# Designing an antibody against a Gualtarvirus phage protein

The target is a phage protein from Gualtarvirus: MYAYAVVYKDKDGYVEYVKNPDTDSYMLYDNNQTAQKAVSFIKEYYKNLLKPKVITKRRFFKKEIIYERIPDVLRNQYKNILNTITVKKVSIL

The starting antibody Fv, with heavy (HC) and light (LC) chains each numbered sequentially: VH: EVQLVESGGGLVQPKGSLKLSCAASGFDFIFDAMNWVRQAPGKGLEWVARISYPVNSYATYYADSVKDRFTISRDDSQSMLYLQMNNLKTEDTAMYYCVRRDTLLGIKNRRKYLDYWGQGTLVTVSA VL: DIQMTQSTSSLSASLGDRVTISCRASQDVSNYLNWYQQKPDGTVKVLIYYAKNLQSGVPSRFSGSGSGTDYSLTISNLEQEDIATYFCQQSKKVPDTFGGGTKLEIK

Predicted structure:
């Protein structure tokens, strides 16, 4: 019996299996299409996290837009997940 | 700016029904699990329910005290959270808070907490 | 279910004091322990997550400590705005249970 898992590679290149943050159960799907939709959703989530946050500050009686950037450690982690997240067919016997 | 605004509270008799709403703004609602937390007058906080996001098939979780009587739901196109409350009891009298859960999708993480809370809507169940 | 106990329900202190609020879990929560502040007007915000991580925008006079089943919130240099009820909460296992709360008042 096979399932489709969502996986990514950690910083050392090892495969990590994604878990549901609500239940700590592995994200396993009956078919590839559903698993691919999950990967796409998570990709969009991490793309959104990597966008600079727009912060409006008043400066010299003018509004200026300043972009907040996330710490390099988190940025690299999010980029790695975005670049490596994929579907893996697994045996569940 | 994250905002959560509850509505629909009121006075209702035991065994009655009431539907609470929460309008969310200032964030991309579809990516967050949403919760209801309640506080009875003079009492502490009690988690009531959670609804997850599309990638988890909108999985729902309930406290035992409300299971089979309450139904949590969401409308991602309108950024709305709902709580349908049926067969209400006097012990359901509380301020009901709409609450966002912060966590990271796809990785093991230490961010599992309720980061934004609404002002609450009062439900009074009284004969 | 994991029960959360805050043994002190009410605490009086003076401005400038250091206060410590305790929280005990009925089983190991592996640092999935959060602290919330509820102001007298009912507004709630998170102060500390994962036992000791300070939420963005929270003053550094707030700190969290502990592990396993025993956790604490410390407020150094108490200020008037710190008058509130403080709740611990575990987030390791559903249901996400809260402690009973500790109301902080000024002498």
């Amino acid at each position: 019996m096979y399932a489709y898992a969502v996986v990514y590679k950690d910083k050392d290149g090892y495969v990590e299996y994604v878990k549901n943050p609500d239940t700590d159960s592995y994200m396993l799907y009956d078919n590839n299409q559903t698993a691919q939709k999950a990967v796409s959703f998570i990709k969009e989530y991490y793309k959104n996290l990597l966008k600079p946050k727009v912060i409006t500050k008043r400066r010299f009686f003018k509004k200026e837009i300043i972009y907040e950037r996330i710490p390099d450690v988190l940025r690299n982690q999010y980029k790695n997940i975005l670049n490596t997240i994929t579907v893996k067919k697994v045996s569940i016997l | 700016e994250v905002q959560l605004v509850e509505s629909g509270g009121g006075l209702v008799q035991p065994k009655g029904s009431l539907k609470l709403s929460c309008a969310a703004s200032g964030f991309d609602f579809i990516f967050d699990a949403m919760n209801w937390v309640r506080q009875a007058p003079g009492k502490g906080l009690e988690w009531v329910a959670r609804i997850s996001y599309p990638v988890n098939s909108y999985a729902t979780y309930y406290a035992d005290s409300v299971k089979d009587r309450f139904t949590i739901s969401r409308d991602d196109s309108q950024s709305m959270l709902y709580l349908q409350m049926n067969n209400l009891k006097t012990e359901d009298t509380a301020m009901y808070y709409c609450v966002r859960r912060d966590t990271l999708l796809g990785i093991k993480n230490r961010r599992k907490y309720l980061d934004y809370w609404g002002q609450g809507t009062l439900v009074t169940v009284s004969a | 279910d994991i029960q959360m106990t805050q043994s002190t329900s009410s605490l009086s202190a003076s401005l400038g004091d250091r206060v410590t609020i305790s929280c005990r879990a009925s089983q190991d929560v592996s640092n999935y322990l959060n602290w919330y502040q509820q102001k007298p007007d009912g507004t709630v915000k998170v102060l500390i997550y994962y036992a000791k991580n300070l939420q963005s925008g929270v003053p550094s006079r707030f700190s969290g400590s502990g592990s396993g089943t025993d956790y604490s919130l410390t407020i150094s240099n108490l200020e008037q705005e710190d008058i509130a009820t403080y709740f611990c909460q575990q987030s390791k296992k559903v249901p996400d249970t809260f402690g009973g709360g500790t109301k902080l008042e000024i002498k």

All structures and binding outcomes here are computed predictions, not laboratory measurements.

## The CDR loops at target D22 and the aromatic surface

Is the HC R50->F, G106->H mutant predicted to bind more strongly than the starting design?

No, it is predicted to bind far more weakly, and the start remains the current lead. HC R50 originally forms a salt bridge with target D22, while HC G106 grazes target Y8, V18 and Y46. The mutant cannot be placed reliably, so its contacts are unknown, but histidine may not fit where glycine does.

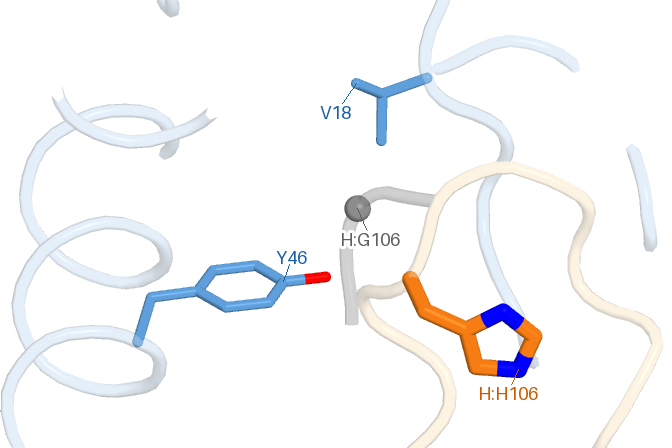
HC G106->H near target V18 and Y46, with the old residue gray, the new one orange and target residues blue. Only one of the repeated predictions is pictured each time, with dashes for its possible hydrogen bonds; the discussion ignores those that don't recur across predictions.

Does HC F31->S with L104->Y damage the interface?

Yes, predicted binding suffers greatly, and the pair is dropped. In the current lead, HC F31 rests against target F41, E44 and Y45, and HC L104 against target Y78. No dependable pose emerges for the mutant. Serine probably cannot replace the ring's packing, although the tyrosine may share the blame.

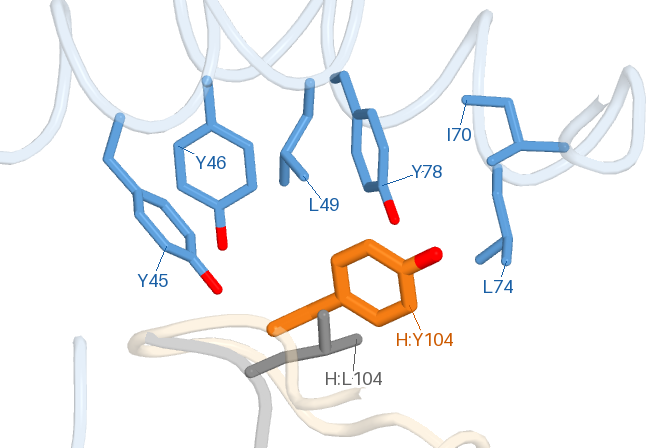
HC L104->Y among target Y45, Y46, L49 and Y78.

Is HC T103->A with L105->I beneficial, detrimental or neutral?

It is predicted to be neutral, so neither mutation is kept. In CDR-H3, HC A103 loses threonine's contact with target P21 but retains the backbone hydrogen bond to target Y45. HC I105 trades target P21 and F41 for I42, keeps its other contacts and adds a backbone bond to target Y45. Gains and losses may cancel.

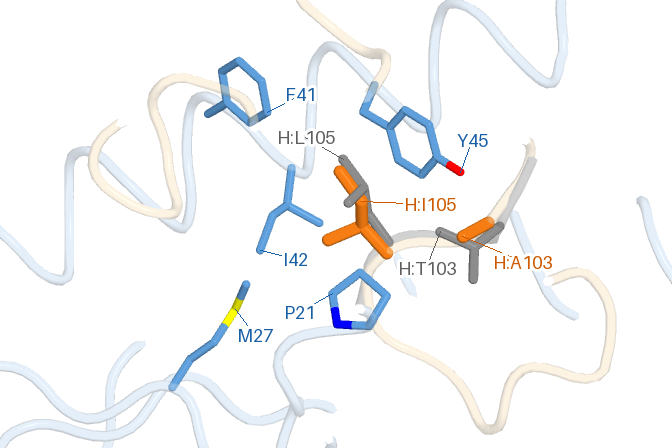
HC T103->A and L105->I beside target P21, F41, I42 and Y45.

How do HC F31->P and S52->I affect the thermodynamic favourability of binding?

Computed favourability goes down, and the current lead stands. HC P31 reaches only Y45 on the target, and HC I52 lacks the hydroxyl that hydrogen-bonds to target D22. Despite some gains elsewhere, the salt bridge from HC K112 to target D24 is among further losses. Either mutation could be responsible.

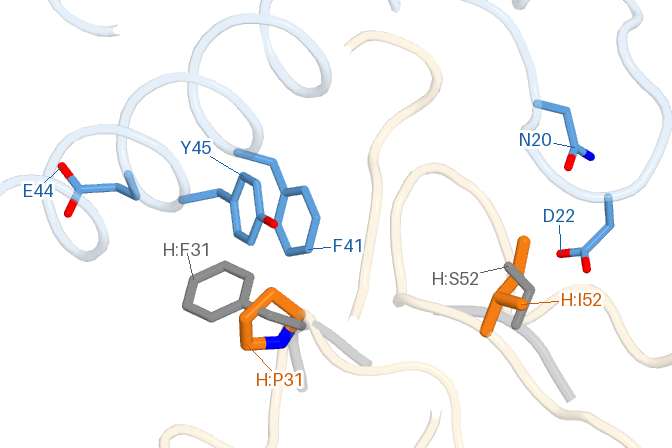
HC F31->P and S52->I with target N20, D22, F41, E44 and Y45.

## CDR-H1 and CDR-H3 along the target helices

Is the HC I30->S, G106->Q mutant expected to bind more strongly?

No, it is expected to bind much more weakly and is discarded. HC I30 originally leans on target F41, but the mutant has no trustworthy pose for comparison. Glutamine, like histidine, may crowd the space at HC 106, though neither is tested alone.

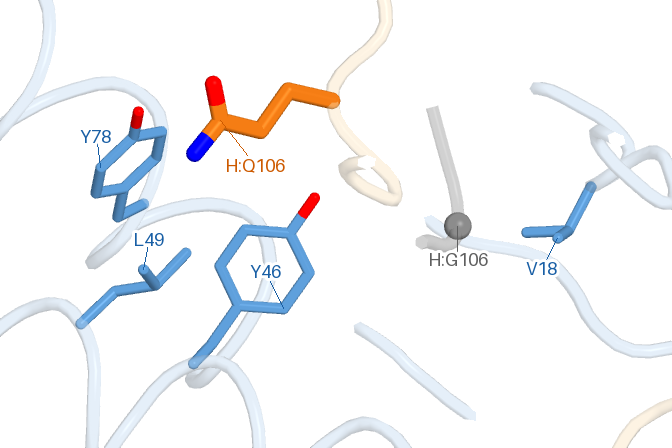
HC G106->Q, overlaid on the earlier design's pose, near target V18, Y46, L49 and Y78.

Does HC I30->R with D32->Y harm the interface?

No, it is predicted to benefit binding, and this mutant becomes the current lead. HC R30 preserves the packing on target F41 and adds a salt bridge to target E44. Arginine's long stem and positive tip plausibly suit a ring beside an acid. HC 32 makes no consistent contact before or after, so its contribution is unclear.

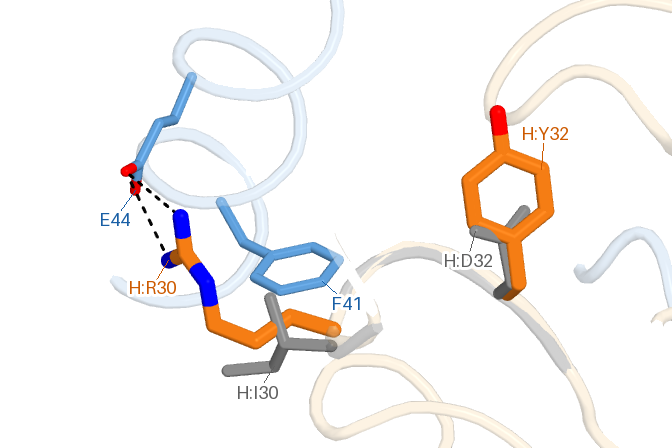
HC I30->R and D32->Y with target F41 and E44.

Which describes HC D28->E with L104->F: beneficial, detrimental or neutral?

Neutral is the prediction, and the current lead is unchanged. Either acid at HC 28 only brushes target N48. HC F104 turns light contact with target Y45 and Y78 into closer packing, but HC V55 loses its backbone hydrogen bond to target Y29, perhaps offsetting that gain.

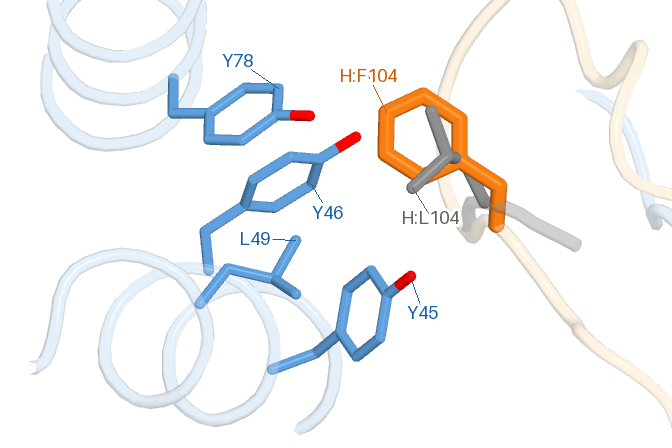
HC L104->F beside target Y45, Y46, L49 and Y78.

What happens to the favourability of binding with HC R30->N and T103->Y?

It is predicted to stay about level, and the pair is not adopted. HC N30 gives up the salt bridge to target E44 and most contact with target F41, while HC Y103 reproduces threonine's contacts. New hydrogen bonds, from HC D28 to target N48 and from HC R101 to the backbone of target P21, may compensate.

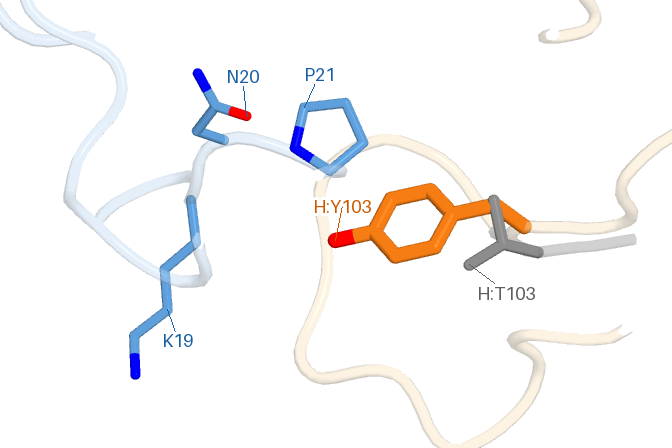
HC T103->Y near target K19, N20 and P21.

## The target's N20 loop and F41 helix

Is stronger binding predicted for HC N56->L with L105->I?

Yes, modelled binding is stronger, and both mutations join the current lead. In CDR-H2, HC L56 surrenders a hydrogen bond to target N20 but still lies against it and now reaches target M27, a natural partner for a nonpolar side chain. HC I105 again shifts toward target I42. Its earlier neutral showing hints that leucine matters more here, but no mutant separates the two.

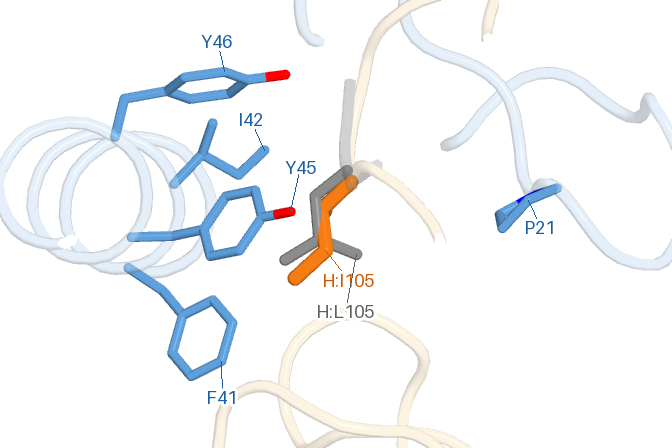
HC L105->I among target P21, F41, I42, Y45 and Y46.

Do HC R30->I and L56->N damage the interface?

Yes, binding is predicted to suffer, so HC R30 and L56 stay. HC I30 touches target F41 but cannot pair with the charge of target E44. HC N56 regains its hydrogen bond to target N20 and loses target M27. The restored contacts seem worth less than the lost ones, taken together.

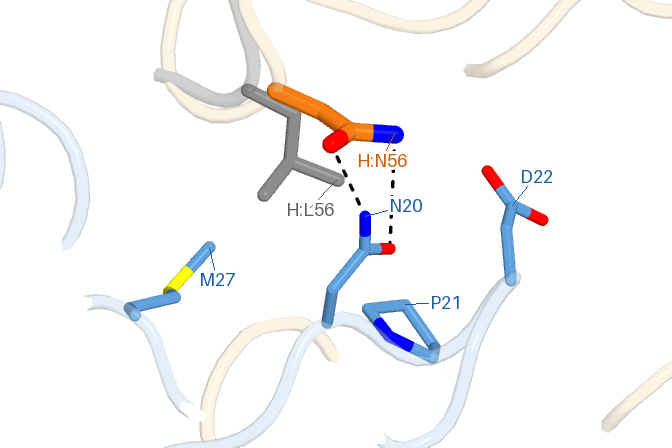
HC L56->N beside target N20, P21, D22 and M27.

Should HC R30->Y with F31->V be called beneficial, detrimental or neutral?

It is predicted to be severely detrimental and is set aside. HC Y30 meets target F41 but forfeits the salt bridge. HC V31 retains only target Y45, where phenylalanine also covers target F41, E44 and N48. Serine, proline and valine at HC 31 all accompany declines, suggesting that the broad ring matters.

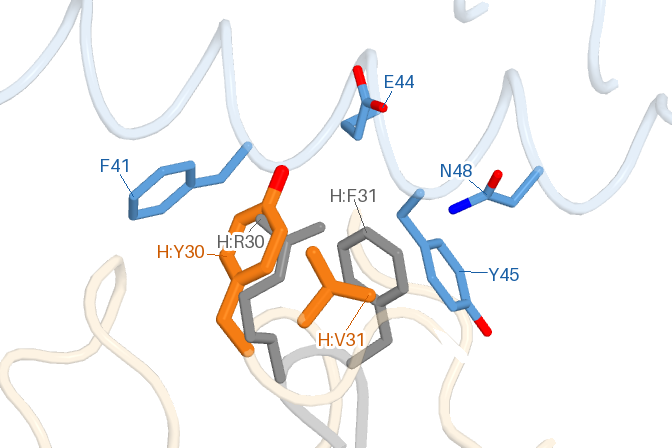
HC R30->Y and F31->V with target F41, E44, Y45 and N48.

## CDR-H2 and its neighbouring loops

How does the favourability of binding respond to HC Y53->S and I107->L?

Computed favourability is essentially unaffected, and the current lead stays. HC Y53 only skims target P21 and F41, so serine probably sacrifices little. HC L107 keeps target I81 and exchanges target Y8 and Y46 for Y78, suggesting that this patch accepts either aliphatic shape.

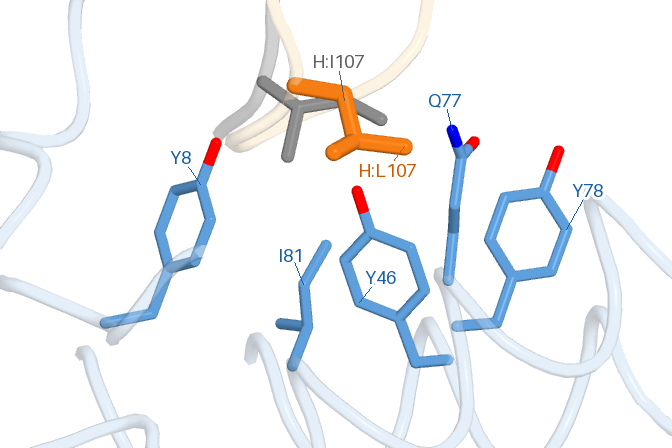
HC I107->L among target Y8, Y46, Y78 and I81.

Is the HC A33->S, Y53->P mutant predicted to bind more tightly?

No, predicted binding is comparable, and neither mutation carries forward. HC S33 gains a glancing contact with target D22, while HC P53 loses tyrosine's faint ones. Small losses elsewhere, including HC V55 against target M27, apparently cost little.

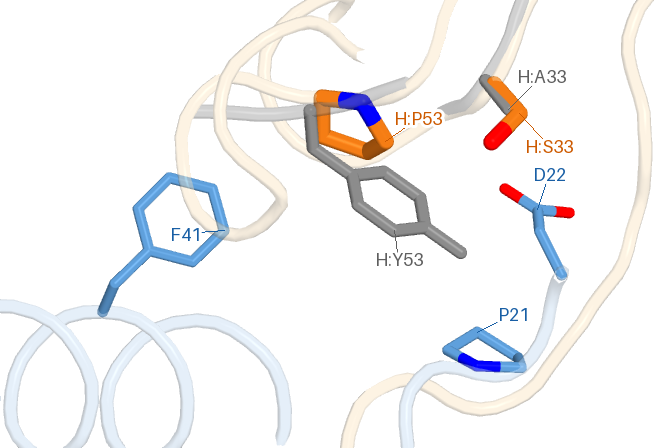
HC A33->S and Y53->P with target P21, D22 and F41.

Does HC R50->P with V55->Y hurt the interface?

No, binding is predicted to improve, making this mutant the current lead. Like valine, HC Y55 sits against target A38, F41 and I42 and bonds through its backbone to target Y29. It loses target M27 but adds a hydrogen bond to the backbone of target K19, which valine's side chain cannot offer. HC P50 abandons the salt bridge to target D22, so that bridge appears dispensable here, perhaps because HC R101 still supplies one.

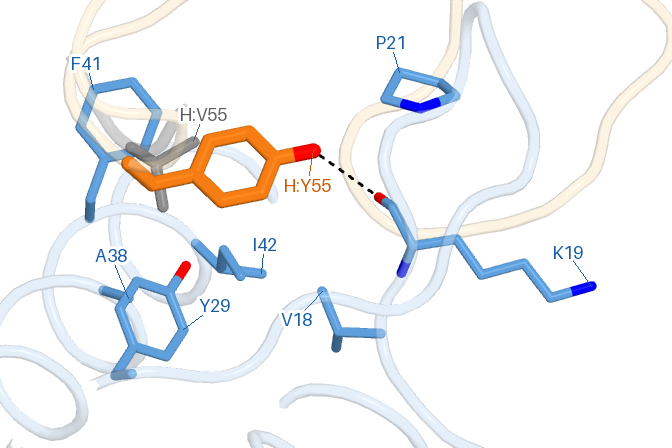
HC V55->Y among target K19, Y29, A38, F41 and I42.

Is the combination of HC Y55->V and L104->I beneficial, detrimental or neutral?

It is predicted to be detrimental, and the current lead holds. HC V55 loses the bond to target K19 and the packing on target A38 and I42, while HC I104 loosens contact with target Y78. This supports a role for tyrosine at HC 55, although the isoleucine may also contribute to the decline.

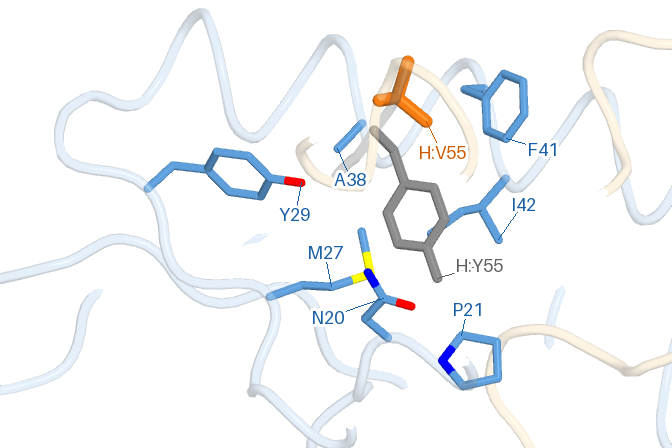
HC Y55->V with target Y29, A38, F41 and I42.

## The whole interface

The best design carries HC I30->R, D32->Y, R50->P, V55->Y, N56->L and L105->I, with the LC unchanged. It is predicted to bind far better than the start, and its interface is modelled with moderate confidence.

Its sequence is: VH: EVQLVESGGGLVQPKGSLKLSCAASGFDFRFYAMNWVRQAPGKGLEWVAPISYPYLSYATYYADSVKDRFTISRDDSQSMLYLQMNNLKTEDTAMYYCVRRDTLIGIKNRRKYLDYWGQGTLVTVSA VL: DIQMTQSTSSLSASLGDRVTISCRASQDVSNYLNWYQQKPDGTVKVLIYYAKNLQSGVPSRFSGSGSGTDYSLTISNLEQEDIATYFCQQSKKVPDTFGGGTKLEIK

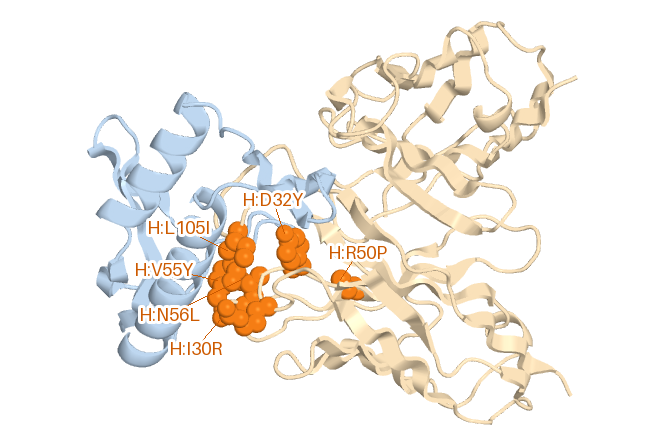
The final complex, with the target pale blue, the binder pale orange and side chains that differ from the start as orange spheres.

The predictions favor a binder that covers the target's aromatic helix face around F41 and Y45 and makes polar contacts along its K19 to D22 loop. Because mutations come in pairs, individual preferences remain inferences.

The favored packing comes from phenylalanine at HC 31, tyrosine at HC 55, leucine at HC 56, and leucine or isoleucine at HC 105 and 107. Arginines at HC 30 and 101 complement target E44 and D22, although one mutant loses the former without apparent cost. HC 53 tolerates varied side chains, as does HC 103, whose hydrogen bond uses its backbone.

The predictions argue against shrinking HC F31, returning HC Y55 to valine, or enlarging HC G106, which lies close enough to target K19 in the best design for their backbones to hydrogen-bond.